Mutating a nanobody against an Erythrobacter SMc04008-like domain

The target is an SMc04008-like domain-containing protein from unclassified Erythrobacter: MTDQTDPLDSLDDEVAAAAFRRLVRHLRHRHDAQNIELMGLAGFCRNCLADWIRDAGYDGEKAQARELIHGMPMDEWKATKQQPATQEQIEAMEKSLTKNRADLR

The starting nanobody, numbered sequentially along its chain, is: EVQLVESGGGLVQTGGSLRLSCTASGSISTLALIGWYRQVPGTQYELVAGILSSGKTHYEDSVKGRFTISRDNAKNTLYLQMNSLKPEDTGMYYCAGFDLEDESWSWGQGTQVTVSS

This is the structural model for those sequences.
Amino acid sequence: MTDQTDPLDSLDDEVAAAAFRRLVRHLRHRHDAQNIELMGLAGFCRNCLADWIRDAGYDGEKAQARELIHGMPMDEWKATKQQPATQEQIEAMEKSLTKNRADLR
Amino acid sequence: EVQLVESGGGLVQTGGSLRLSCTASGSISTLALIGWYRQVPGTQYELVAGILSSGKTHYEDSVKGRFTISRDNAKNTLYLQMNSLKPEDTGMYYCAGFDLEDESWSWGQGTQVTVSS
């Protein structure tokens, strides 16, 4: 009969992995969306995804995980894609982060 | 990268007080939402008290009126004054803030607070 668990838990791993890779590549393409803006909107960003794959078992160091997610070394991302945060963006991020679950990283 | 070092934890009886300190290797003002976070055994990390970039303070409901966060920019130090301590305040307390240039959290190693009945 009907399963009482969250249906997301039954999603095939290969399907979830493909969707995740699509999400990551989309975020690389949308480099106009700054990490600080994503933090303000939804309380996570590309760096959070890097942390999450490490939490899930990715064997690389923090810098390697960030490079994997951003599609380039972070020095290059900072020089070519990242913009200085505005005060409005910082305040939006801070407000958003107070709403996050207590497993902040 | 800014390094954070906590101190001031210890064992205290219910109703007692402690003052936690957090000293930064770089300017503490370069970190957003600089604050104190705790992990109570069997639970996840939670923001206890923070200072926003506006200068406003934010407190978790359960500590409001008992804890006071402050900072001394000249000493590059963040403080948490903890009064009227309860056994449920027991946990590992971390100083942390979000580095805006690196876009990641800086965490201290933590200091243990134990409140006995």

Every structure and effect on binding described here comes from computation rather than experiment.

Does I28L with H58Y tend to improve or spoil predicted binding? Result: it seems to do neither, so the starting design remains the parent. Position 28 in CDR1 has no stable contact with the target either way. In CDR2, H58 rests against target T98, and tyrosine gives up that touch at no apparent cost.

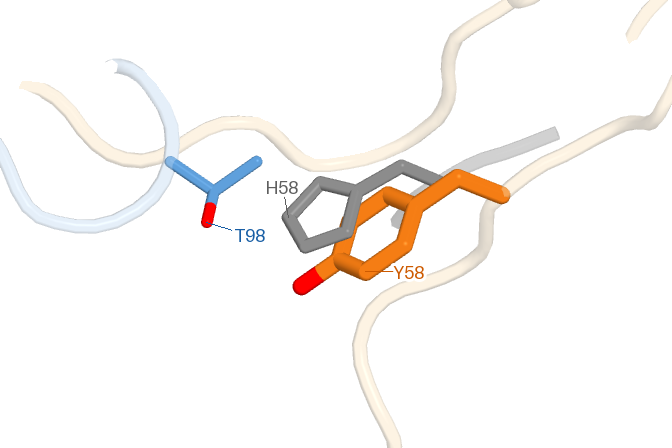
H58Y beside target T98, with the old side chain gray, the new one orange and the target's residues blue. Only one of the repeated predictions is pictured each time, with dashes for its possible hydrogen bonds; the text follows the consensus of the predictions, so the two can differ.

Can I order A32V with L52G without worrying about losing binding? Result: yes, predicted binding holds about steady, and the parent stays. CDR1 residue 32 only grazes target I90, M93 and E94, whether alanine or valine. Glycine at CDR2 position 52 gives up most of leucine's packing on target E94, suggesting that this contact is dispensable here.

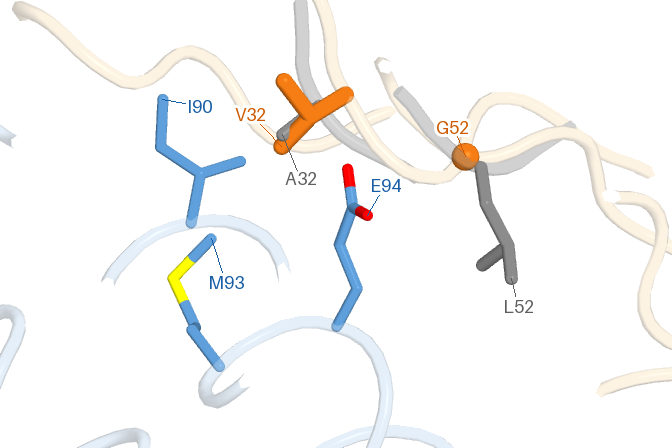
A32V and L52G with target I90, M93 and E94.

Is complex formation favoured or disfavoured by L33F with L100M? Result: disfavoured in the prediction, so neither is kept. In CDR1, F33 retains leucine's backbone hydrogen bond to target E94 and extends its packing from L97 to E94 and T98. In CDR3, M100 lies against target I90 as leucine does. These contacts do not explain the decline.

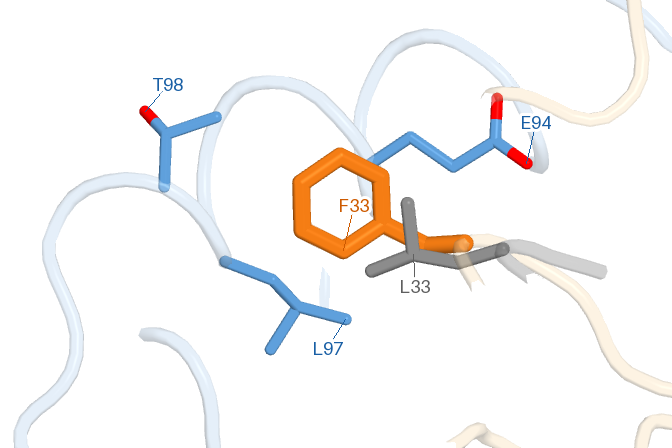
L33F with target E94, L97 and T98.

Where does the variant with L33E, H58W, F98Q and E101S stand relative to the parent? Result: far behind in predicted binding, and it is dropped. No reliable bound arrangement emerges. In the parent, L33 covers target L97, and F98 in CDR3 covers target M39 and M93. Polar replacements plausibly suit these greasy surfaces poorly, though the other mutations may share the blame.

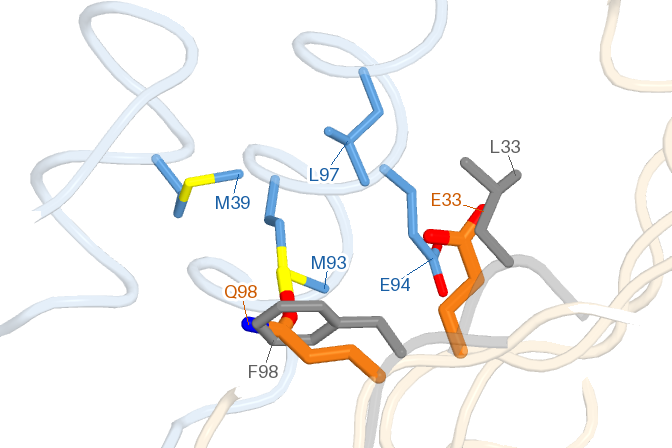
L33E and F98Q with target M39, M93, E94 and L97.

Would L52M with S53T bind better or worse than the parent? Result: better, by prediction, and this becomes the parent. M52 packs on target E94 as leucine does. Its CDR2 neighbour T53 keeps serine's hydrogen bonds to target Q87 and E94 and adds packing on E94, plausibly through its extra methyl group. Binder A32 also settles against target E94, and framework L47 against target T98, while binder D102 loses its salt bridge to target R66. Neither mutation can be credited alone.

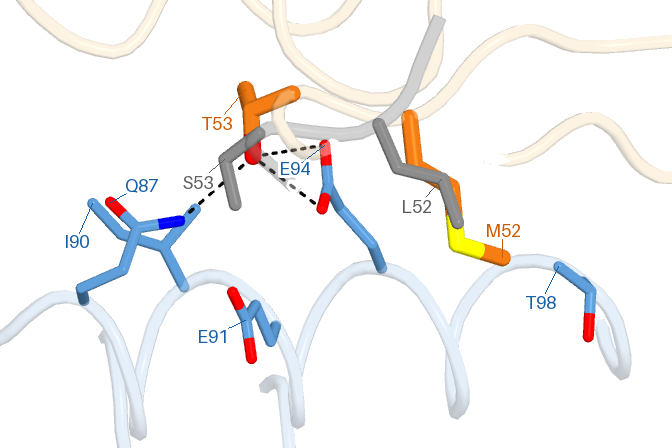
S53T and L52M with target Q87, I90, E91, E94 and T98.

Do A32Y, L33G, E101D and S104V together tend to improve or spoil predicted binding? Result: they spoil it badly and are discarded. The complex cannot be modelled with confidence. Glycine removes the leucine that covers target L97 and T98, valine lacks the hydroxyl that S104 in CDR3 offers target K62, and tyrosine may crowd position 32. Any of these could matter.

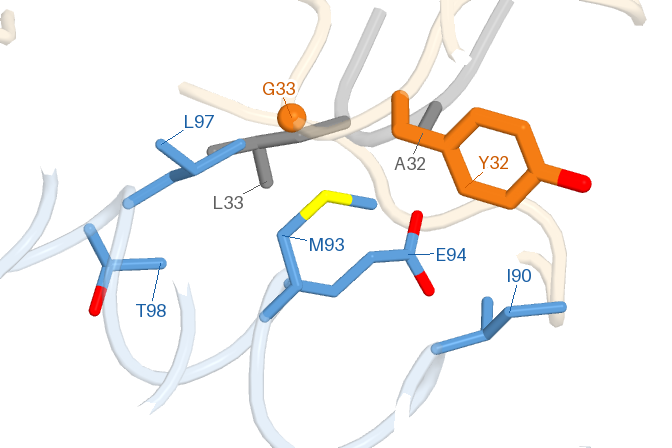
A32Y and L33G with target I90, M93, E94, L97 and T98.

Can I order A32G, S54N, F98V and S104G together without fear of losing binding? Result: yes, binding is predicted to improve, giving a new parent. The smaller V98 still reaches target M39 and M93. G32 loosens its contact with target E94, G104 gives up the hydrogen bond to target K62, and N54 in CDR2 only brushes target E91, as serine does. The nanobody shifts, bringing its framework E1 into a salt bridge with target K62 in place of binder D102, and its T53 onto target I90. Smaller side chains may allow this better seating.

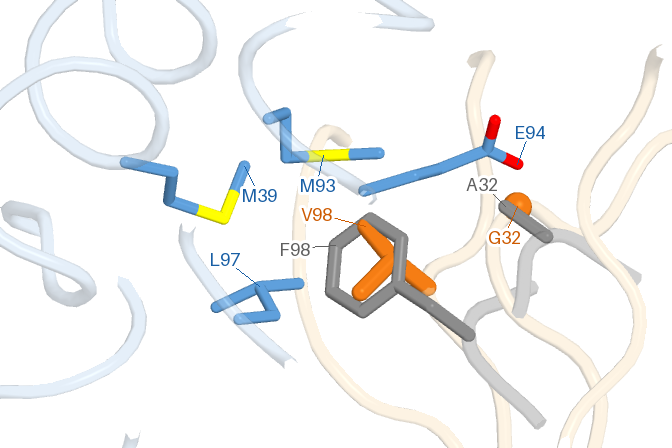
F98V and A32G with target M39, M93, E94 and L97.

Is complex formation favoured or disfavoured by N54Y with D102S? Result: neither, as modelled, and the parent is unchanged. Y54 gains packing on target E91. In CDR3, S102 keeps the backbone hydrogen bond to target N47 but loses the salt bridges that aspartate now makes with target R66 and K78. Binder E1 picks up R66, so gains and losses may cancel.

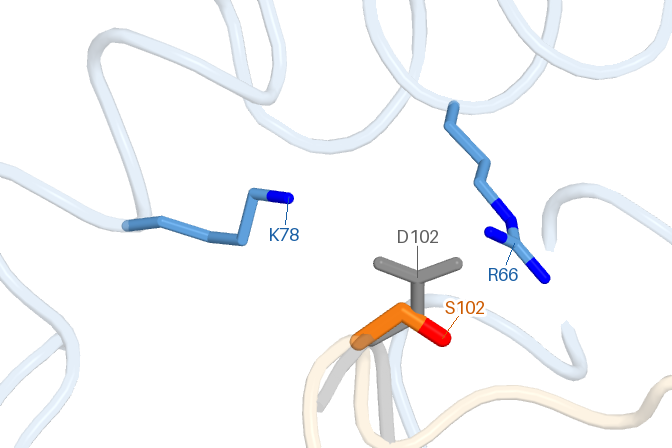
D102S with target R66 and K78.

Where does the T30G and E103I variant stand against the parent? Result: ahead in predicted binding, so both mutations carry forward. CDR1 position 30 makes no lasting contact before or after, which points tentatively to CDR3 position 103. Isoleucine there keeps glutamate's packing on target N35 and I36 and its backbone hydrogen bond to N47, while losing contact with Q82 and a hydrogen bond to the I36 backbone. A nonpolar side chain may be cheaper to bury beside I36 than a charged one.

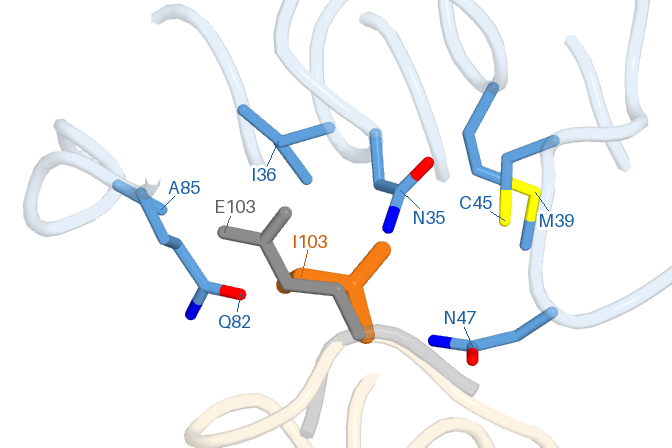
E103I among target N35, I36, M39, C45, N47 and Q82.

Would L33G, E101I, D102N and I103R together bind better or worse than the parent? Result: far worse, by prediction, and none is kept. G33 retains its backbone hydrogen bond but loses all packing on target E94, L97 and T98. In CDR3, I101 forfeits a salt bridge to target K78 and N102 one to target R66. R103 reaches the backbone of target Q83, but trading acids for a base probably suits this positively charged region poorly.

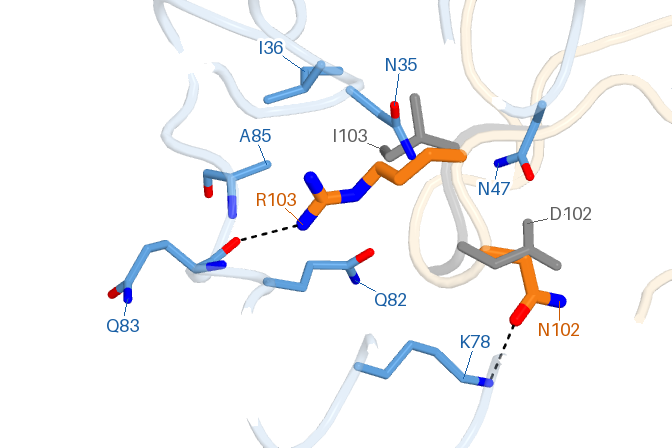
I103R and D102N with target N35, I36, N47, K78, Q82 and Q83.

Do L33V, T53G, L100Y and I103Y together tend to improve or spoil predicted binding? Result: they spoil it severely, and the parent stands. V33 loses target T98 and the backbone hydrogen bond to E94. G53 loses the side-chain hydrogen bonds to target Q87 and E94, along with threonine's packing. Y100 leaves target I90 for M93 and E94. Y103 also reaches target M93, while binder V98 loses it, as though the rings were displacing it.

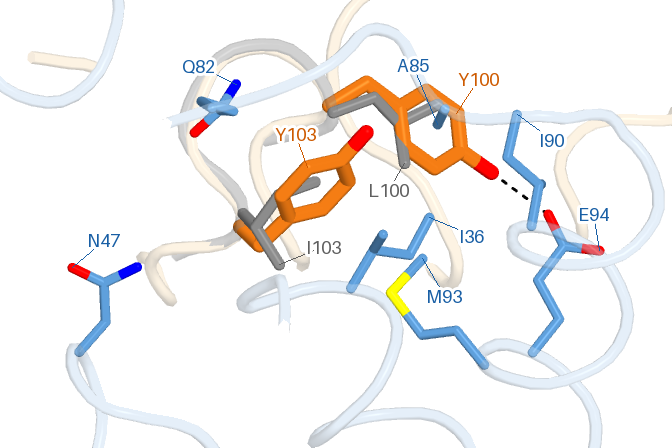
I103Y and L100Y with target I36, N47, I90, M93 and E94.

Can I order L33I, V98I, I103V and G104Q together without worrying about binding? Result: no, predicted binding drops, so they are set aside. I98 adds target L97, Q104 hydrogen-bonds to target R66, and V103 keeps isoleucine's partners. However, I33 and binder L47 both lose target T98, binder T53 loses its bond to target Q87, and binder D102 its salt bridge to target R66. Seemingly modest swaps may unsettle contacts elsewhere.

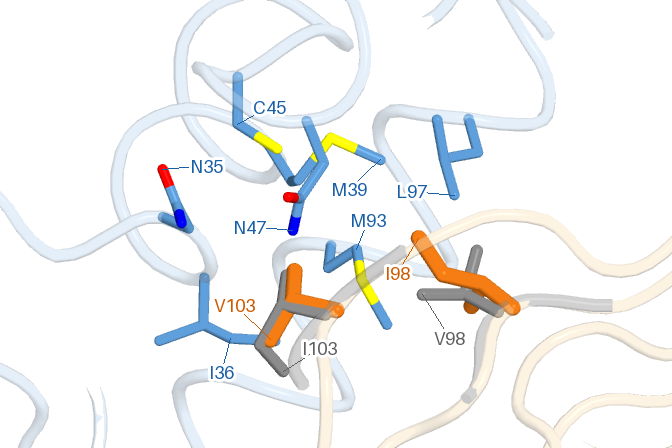
I103V and V98I with target N35, I36, M39, N47, M93 and L97.

Is complex formation favoured or disfavoured by M52P with L100P? Result: strongly disfavoured in the model, and both are dropped. P52 still touches target E94 and P100 target I90, but binder L47 slips off target T98 and binder T53 off I90. Proline restricts the backbone and cannot donate a hydrogen bond, so distorted loops are a plausible cause.

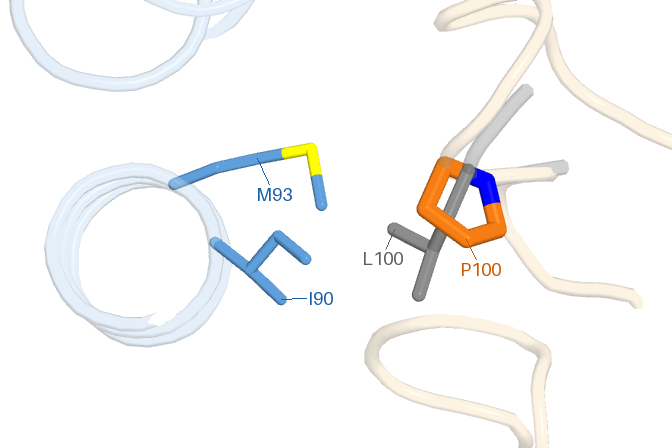
L100P with target I90 and M93.

Where does the G32Y and G104R variant stand relative to the parent? Result: far behind in predicted binding, leaving the parent in place. Both glycines only skim the target. Y32 now packs on target I90, and R104 on target N47 and R66, bringing like charges together. Binder E1 and W105 lose their bonds to target K62, and binder T53 its bond to Q87. Crowding and repulsion may both contribute.

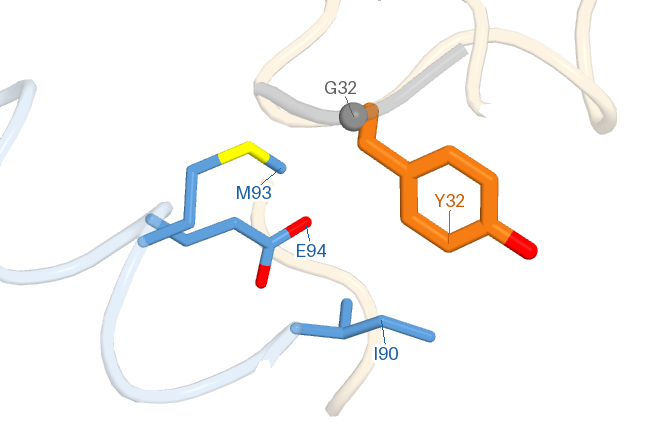
G32Y with target I90, M93 and E94.

Would D102G with I103R bind better or worse than the parent? Result: much worse, as computed, and the pair is discarded. G102 loses the salt bridge to target R66 and the packing on K78. R103 abandons target N35, I36 and N47 and lands near the like-charged K78. Since losing D102 is tolerated in the D102S variant, arginine is the likelier cause, although glycine could also loosen the loop.

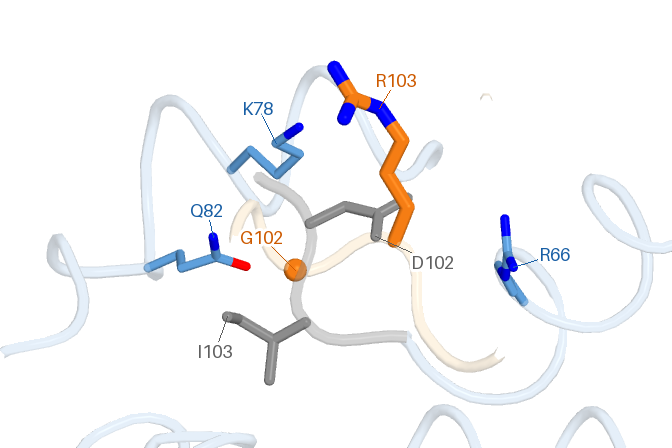
I103R and D102G with target R66, K78 and Q82, the old binder laid onto the new pose.

Does L100N with E101Y tend to improve or spoil predicted binding? Result: it tends to spoil it, and neither is kept. N100 still meets target I90, but offers a polar group to a nonpolar surface, and binder T53 loses its contact there. Y101 keeps the backbone hydrogen bond to target Q82 but loses the salt bridge to K78. Either change could be responsible.

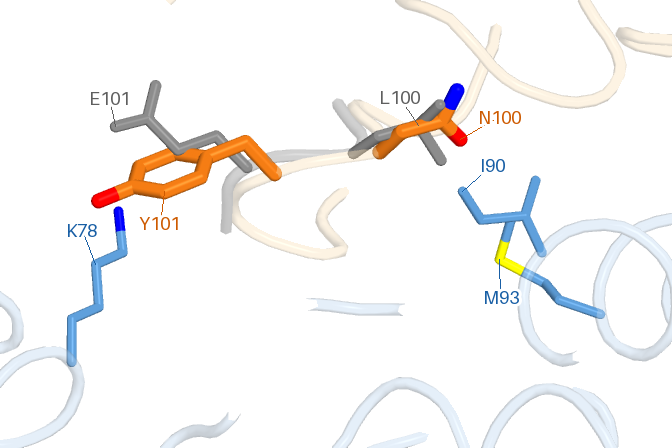
E101Y and L100N with target K78, I90 and M93.

The best design carries T30G, A32G, L52M, S53T, S54N, F98V, E103I and S104G, and is predicted to bind far better than the start, with a confidently modelled interface: EVQLVESGGGLVQTGGSLRLSCTASGSISGLGLIGWYRQVPGTQYELVAGIMTNGKTHYEDSVKGRFTISRDNAKNTLYLQMNSLKPEDTGMYYCAGVDLEDIGWSWGQGTQVTVSS

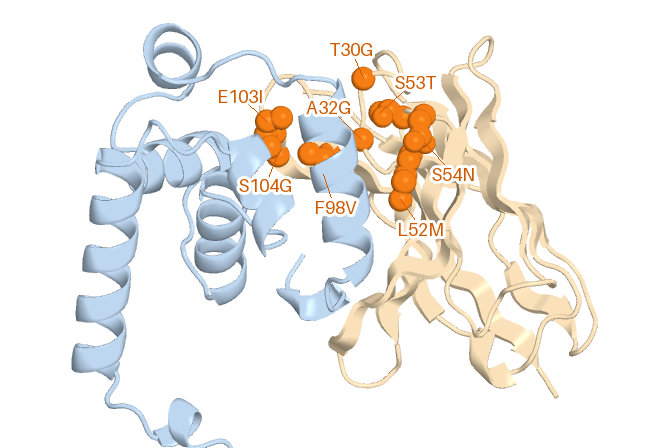
The final complex, with the target pale blue, the binder pale orange and side chains that differ from the start as orange spheres.

Because mutations always come in groups, lessons about single positions remain inferences. Along the target helix from Q87 to T98, the predictions favour moderately sized nonpolar side chains: binder L33 against L97 and T98, V98 against M39 and M93, and L100 against I90. Every variant replacing L33 or L100 falls behind. They also favour a small hydroxyl-bearing side chain at binder 53, where threonine hydrogen-bonds to target Q87 and E94.

Beside target N35 and I36, the predictions favour isoleucine at binder 103. The target's basic K62, K78 and R66 pair with the binder's acidic E1, E101 and D102 respectively, though D102 appears replaceable. Binder positions 32 and 104 seem best kept small. The changes to avoid are arginine at 103 or 104, tyrosine at 32, prolines at 52 and 100 together, and polar residues facing the target's greasy patches.